Client: The target is holo-[acyl-carrier-protein] synthase from Thermoprotei: MGGRLILGVGVDIESVSRLRNIRASVRERMINRILTDKEKAYCLGRVDPYPCIVARFCVKEAFVKALGIKDSWSIPFRDVEVLGRPPTLSARGKAKEILDKLGAKKIHISLSHTSDYAVAMVIIEG

The starting nanobody, numbered sequentially, is: QVQLQESGGGLVQAGGSLRLSCTYSGQTSLIRDLGWFRQAPGKERETVATISALDGGKQYADAVKGRFTISRDNAKDTVYLEMNSLKPEDTAVYYCASRGFFGSDPEDINWGQGTQVTVSS

Predicted complex (target, then binder):
């Protein structure tokens, strides 16, 4: 088919303690704004849910960074969903509209975490 | 819960320079990113420059690269936009903005009130 074209790359790293150490009502609101219902169910089913949650935050932040400066502040994080083994990214709403305008064909993600940190990378291929 | 106030706008001739300042207050420990945006009459608001509060990483719109510099002074809770080699197309209201770790929706962006920059030929 044609040659591969990388439309954008993003990376994000974040301390898990940033989520762990805030007041519970604030943390619950943050989780609900970051995660879809399916992601929330998946992460909260784990013994320590916070690395899972922060890793998904890192994927979503890396995704918006990969879109470039003009679009990175306009996308709700719940437009992006990270599910499956291995995890894959799906987009809806504003995120999907922007991907369609860019001619994006494939989105590659990778994420990892410890109890203390999470990191994610996103590559948008057209 | 983050309040932002811009200053430093004004009228300047093409080729000139201005420095915009934005002081922020409130729950500043939750700030992840700060940025400068601008809106010219009849146009959509656009990103000019951003800076990460976590690692100081900076990004610039193509139209301003090499001419504008964003910087942050943590001791003064202030973010700056140094604008050099100004052009008439830089004329706009300039807004300071922040977003936090949990501000995932565009509605959660904290905006300043804006400062007018006018570049005459």
């Amino acid at each position: 088919m044609g040659g591969r074209l990388i439309l954008g790359v993003g990376v994000d790293i974040e301390s898990v303690s940033r989520l762990r150490n805030i007041r519970a009502s604030v943390r619950e609101r943050m989780i609900n704004r970051i995660l879809t219902d399916k992601e929330k169910a998946y992460c909260l089913g784990r013994v320590d849910p916070y690395p899972c949650i922060v890793a998904r935050f890192c994927v979503k932040e890396a995704f918006v960074k990969a879109l470039g400066i003009k679009d990175s502040w306009s996308i709700p994080f719940r437009d992006v969903e990270v599910l499956g083994r291995p995890p894959t990214l799906s987009a809806r709403g504003k995120a999907k509209e922007i991907l369609d305008k860019l001619g994006a064909k494939k989105i590659h993600i990778s994420l990892s975490h410890t109890s203390d940190y999470a990191v994610a990378m996103v590559i948008i291929e057209g | 819960q983050v309040q932002l106030q811009e200053s430093g706008g004004g009228l300047v001739q093409a080729g000139g320079s201005l420095r915009l300042s934005c002081t922020y207050s409130g729950q500043t420990s939750l700030i992840r990113d700060l940025g400068w945006f601008r809106q010219a009459p009849g146009k959509e608001r656009e990103t000019v420059a951003t800076i990460s509060a976590l690692d100081g990483g900076k990004q610039y719109a193509d139209a301003v690269k090499g001419r504008f510099t964003i910087s942050r002074d943590n001791a003064k809770d202030t973010v700056y936009l140094e604008m050099n080699s100004l052009k008439p197309e830089d004329t706009a209201v300039y807004y300071c903005a922040s977003r936090g770790f949990f501000g995932s929706d565009p509605e959660d962006i904290n905006w300043g009130q804006g400062t007018q920059v006018t570049v005459s030929s």

Consultant: All structures and effects discussed here are a model's predictions, plausible but unverified by measurement.

Client: The binder's Ser29, in CDR1, grazes target Arg18. Is S29G neutral for binding?

Consultant: No, it's predicted to be detrimental. Glycine still grazes Arg18, so the contacts don't explain the loss.

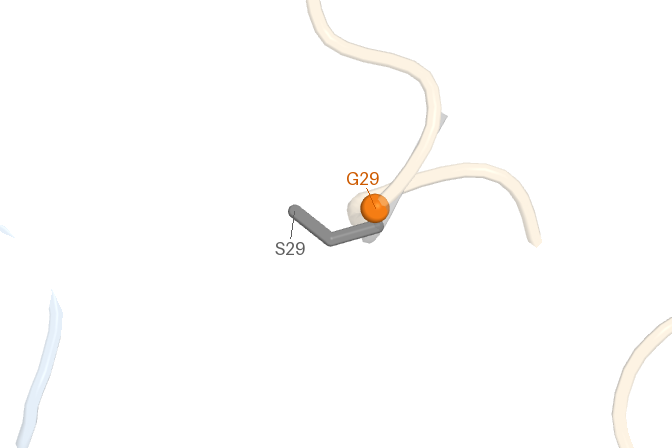
S29G, with no target residue near enough to draw; close-ups show old side chains gray, new ones orange and target residues blue. Each close-up shows one of several predicted models, with close polar atoms joined by dashes; some don't hold up in repeat predictions, and the text doesn't count them.

Client: Arg99 in CDR3 salt-bridges target Glu61, hydrogen-bonds to Ser72's backbone and rests against Trp73. Might R99L bind more poorly?

Consultant: Yes, poorer binding is expected. No reliable pose emerges, plausibly because leucine can supply neither polar interaction.

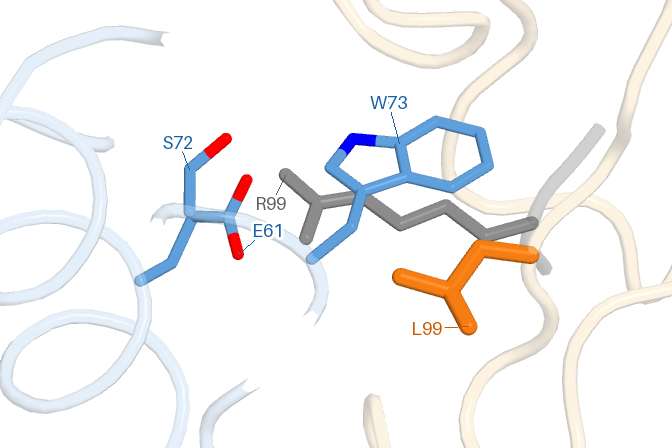
R99L with target Glu61, Ser72 and Trp73.

Client: Ser104 in CDR3 lies against target Phe77. How would binding shift with S104A?

Consultant: It would probably strengthen, making this design the baseline. Alanine keeps the contact, and shedding the hydroxyl likely suits that nonpolar neighbor.

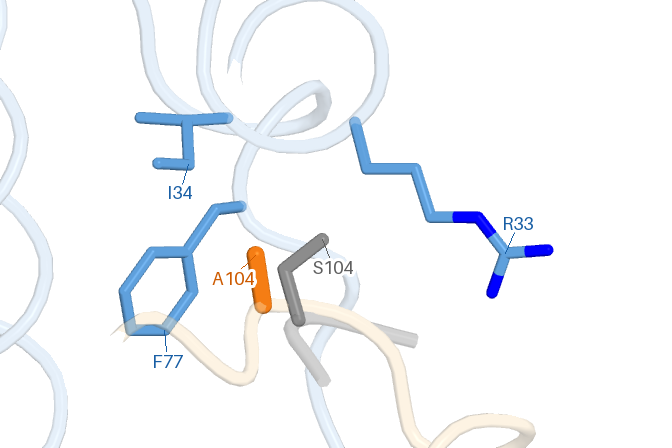
S104A with target Arg33, Ile34 and Phe77.

Client: With A104D at that same spot beside target Phe77, would the binder hold on more firmly?

Consultant: No, far less firmly, the model suggests, and its placement becomes uncertain. Burying a carboxylate against an aromatic ring probably costs too much lost hydration.

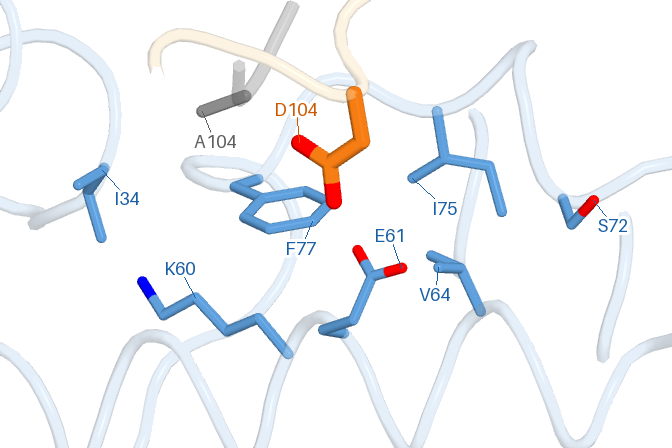
A104D laid onto the earlier pose, with target residues including Ile34, Glu61 and Phe77.

Client: Arg32 in CDR1 salt-bridges target Asp12, Glu14 and Glu61, near the like-charged Lys65. What consequence does R32L have?

Consultant: Predicted binding becomes weaker. The binder sits differently, with Leu32 against target Phe77. The acidic cluster apparently wants a positive partner.

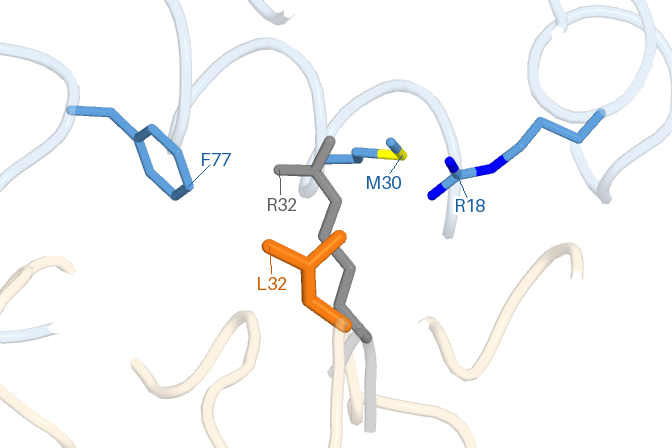
R32L, the old binder laid onto the new pose, with target Arg18, Met30 and Phe77.

Client: Gly103 in CDR3 has no lasting target contact. Is G103A a neutral change?

Consultant: No, it's modelled as beneficial and joins the baseline. Alanine brushes target Phe57 and Phe77. Binder Thr47 gains a hydrogen bond to target Lys70's backbone, while binder Arg32 loses its packing against target Glu61 but keeps the salt bridge. The methyl group may steady the loop.

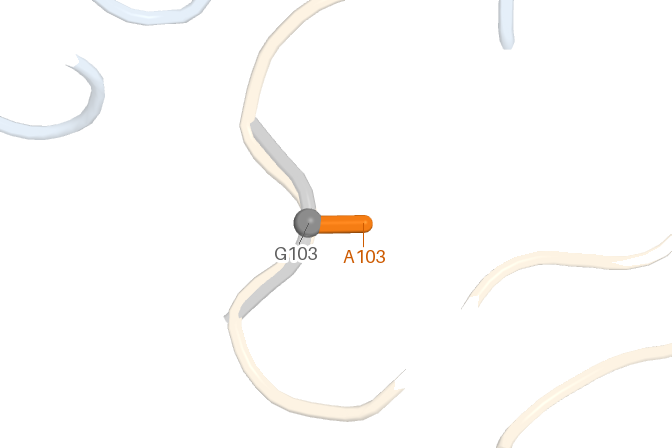
G103A, with no target residue near enough to draw.

Client: Gly100 in CDR3 also lacks a steady partner. Might G100D bind more poorly?

Consultant: Yes, poorer binding is expected. Aspartate finds no partner either, and binder Arg32 loses its bridges to target Asp12 and Glu14 while settling against Phe57. The added negative charge may divert that arginine.

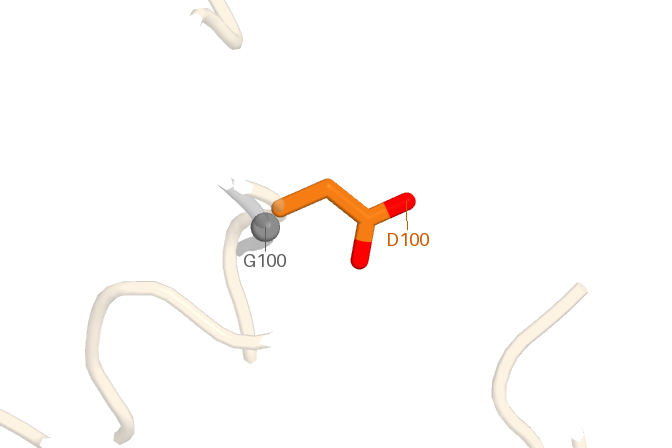
G100D, with no target residue near enough to draw.

Client: Leu54 in CDR2 makes no consistent contact. How would binding shift with L54Q?

Consultant: It would probably not shift, so leucine stays. Glutamine only skims target Glu14 and Arg18, apparently too lightly to matter.

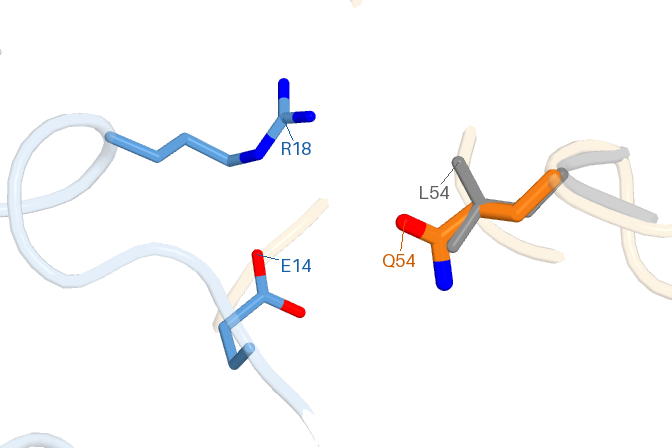
L54Q with target Glu14 and Arg18.

Client: Phe102 in CDR3 nestles among target Arg18, Leu19, Ile22, Ile34, Val54 and Phe57. Would F102L hold on more firmly?

Consultant: No, far less firmly, by prediction. Leucine reaches target Leu19, Met30, Ile34 and Phe57, and binder Thr47 loses its bond to target Lys70. This largely hydrophobic pocket seems to need the bigger, flat ring to fill it.

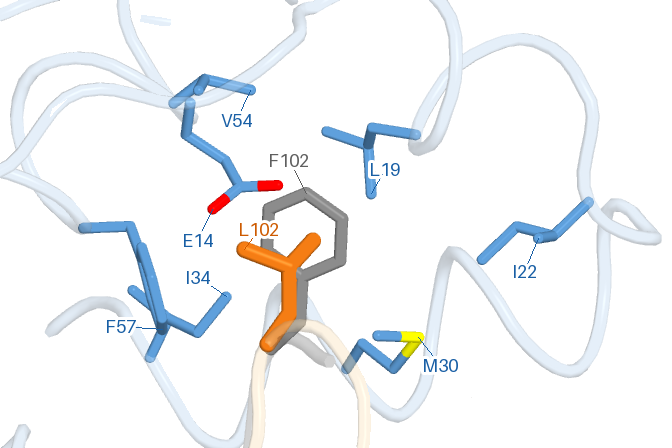
F102L with target residues including Leu19, Met30, Ile34 and Phe57.

Client: Glu107 in CDR3 only brushes target Arg33. What consequence does E107Y have?

Consultant: Computed binding becomes much weaker, with no dependable pose. So slight a contact hardly explains that, though the negative charge may help near Arg33.

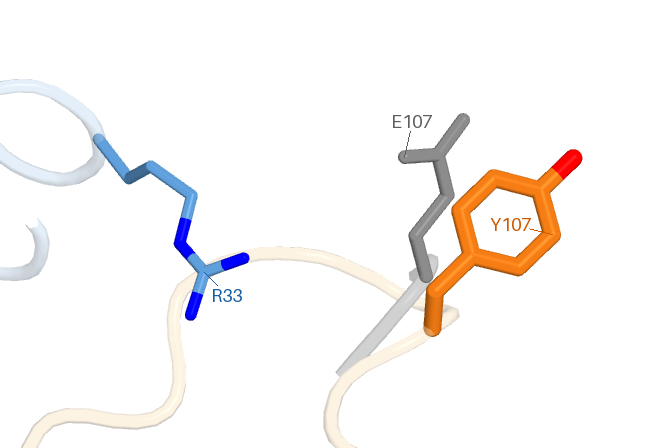
E107Y with target Arg33.

Client: Binder Ala104 now fits against target Arg33, Ile34 and Phe77, with a backbone-to-backbone hydrogen bond to Phe77. Is A104W neutral?

Consultant: No, it's predicted to be highly detrimental. Tryptophan touches target Glu61 and Phe77 but loses that hydrogen bond, and binder Thr47, Phe102 and Pro106 each lose a contact. Taken with serine and aspartate, this suggests a site for something both small and nonpolar.

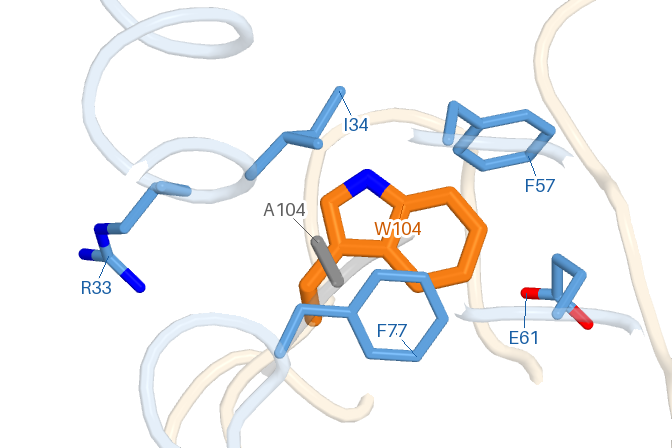
A104W with target Arg33, Ile34, Phe57, Glu61 and Phe77.

Client: Ile109 in CDR3 leans on target Trp73. Might I109T bind more poorly?

Consultant: No; predicted binding is similar, and isoleucine stays. Threonine, also branched, still meets Trp73, which seems sufficient.

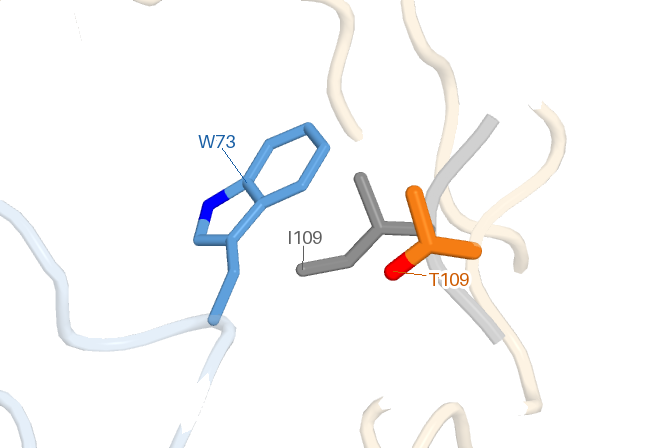
I109T with target Trp73.

Client: Gln59 in CDR2 just reaches target Ile69. How would binding shift with Q59V?

Consultant: It would probably not shift, so glutamine stays. Valine sits more snugly against Ile69, but binder Thr47 loses its bond to target Lys70; the effects may cancel.

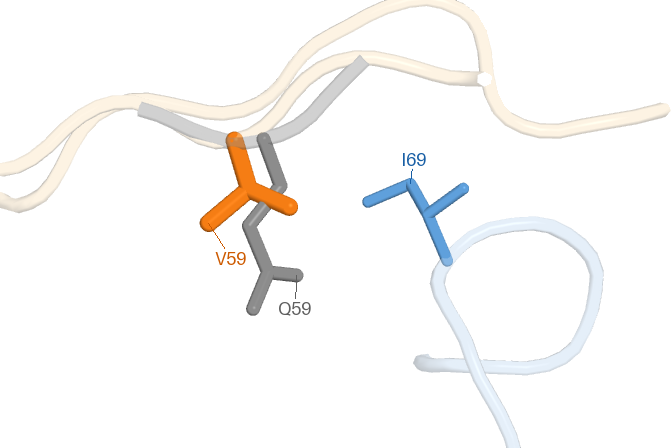
Q59V with target Ile69.

Client: In the present baseline, binder Arg99 bridges target Glu61 and lies against Trp73. Would R99L hold on more firmly here?

Consultant: No, far less firmly, the model indicates. Leucine keeps the Trp73 contact, but the Glu61 bridge goes, as do binder Arg32's bridges to target Asp12 and Glu14. Packing alone apparently cannot sustain this charged network.

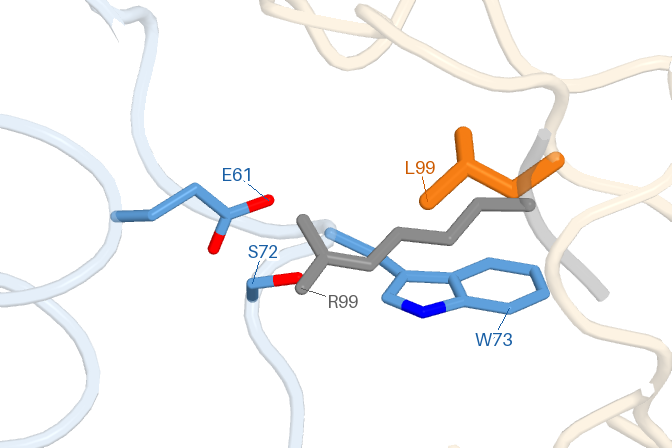
R99L with target Glu61, Ser72 and Trp73.

Client: Leu30 in CDR1 has no stable target contact. What consequence does L30R have?

Consultant: Predicted binding becomes stronger, and the change enters the baseline. Arginine merely grazes target Val26, while binder Thr47 loses its bond to target Lys70, so the contacts leave this gain unexplained.

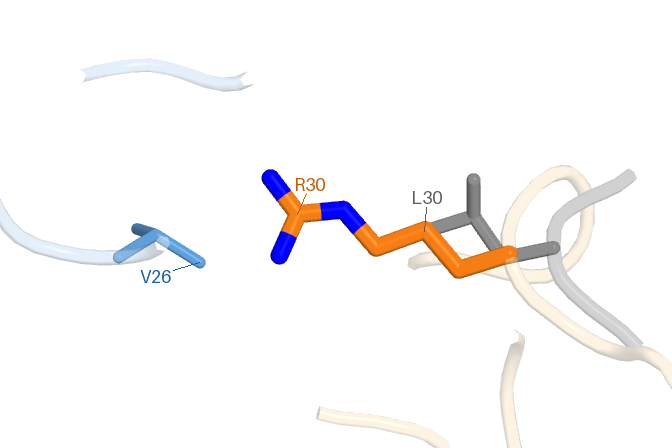
L30R with target Val26.

Client: Binder Arg99 still engages target Glu61 and Trp73. Is R99Y neutral?

Consultant: No, it's expected to be strongly detrimental. The binder adopts another pose, where tyrosine has no steady contact. Like leucine, it lacks the positive charge that Glu61 probably requires.

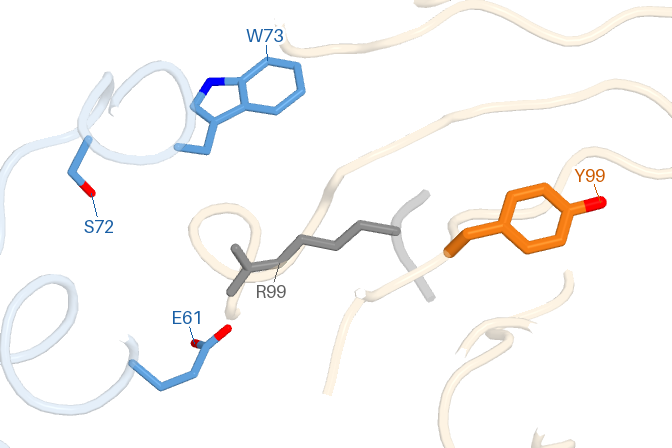
R99Y with target Glu61, Ser72 and Trp73.

Client: Thr50 in CDR2 rests on target Trp73. Might T50R bind more poorly?

Consultant: No; modelled binding is similar, so threonine stays. Arginine lies along target Ile69, Ser72 and Trp73 and hydrogen-bonds to Ser72. Binder Phe37, Thr47 and Ala97 gain contacts, while binder Gln59 leaves target Ile69. The cost of confining a long, charged side chain may offset the additions.

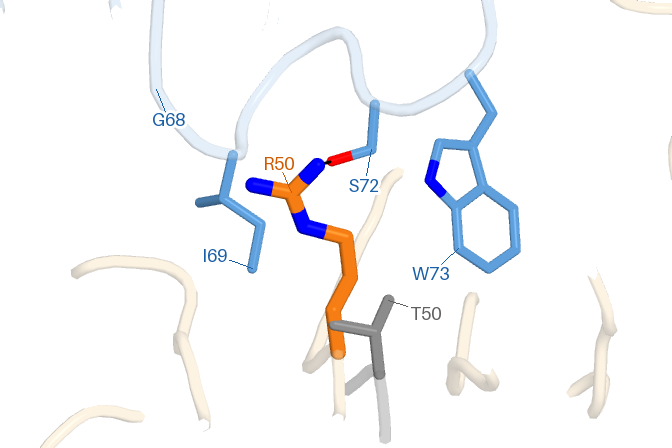
T50R with target Gly68, Ile69, Ser72 and Trp73.

Client: Which design is best overall?

Consultant: L30R/G103A/S104A, which is predicted to be far better than the start and has a confidently modelled interface: QVQLQESGGGLVQAGGSLRLSCTYSGQTSRIRDLGWFRQAPGKERETVATISALDGGKQYADAVKGRFTISRDNAKDTVYLEMNSLKPEDTAVYYCASRGFFAADPEDINWGQGTQVTVSS

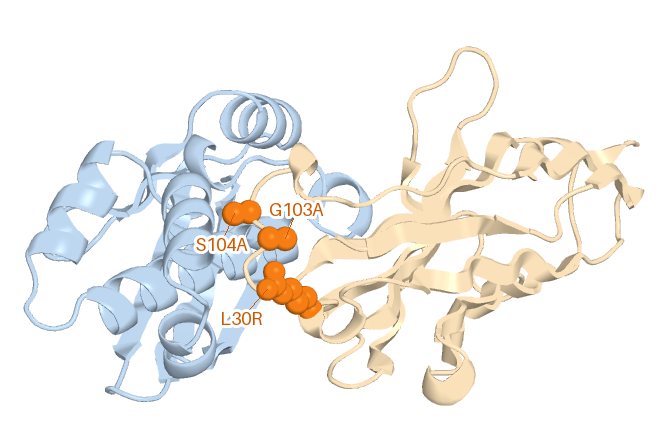
The final complex, target pale blue and binder pale orange, with the L30R/G103A/S104A side chains as orange spheres.

Client: What does this target want from a binder?

Consultant: The predictions favor arginines at binder positions 32 and 99, the first facing target Asp12, Glu14 and Glu61, the second facing Glu61 and Trp73. They favor phenylalanine at 102 for the pocket around target Leu19, Ile34 and Phe57, and small, nonpolar alanines at 103 and 104 near target Phe77. Arginine at 30 helps for unclear reasons.

Around that core, binder Asp33, Phe37, Thr50 and Ile109 surround target Trp73, binder Thr47 bonds to target Ile69's backbone, and binder Asp108 pairs with target Arg33. Binder positions 50, 54, 59 and 109 each tolerate the one alternative tried, without benefit.

The predictions argue against removing either core arginine, shrinking Phe102, putting acid at 100 or 104, or adding bulk at 104. They also disfavor S29G and E107Y, so a light contact does not mean a position is free to change.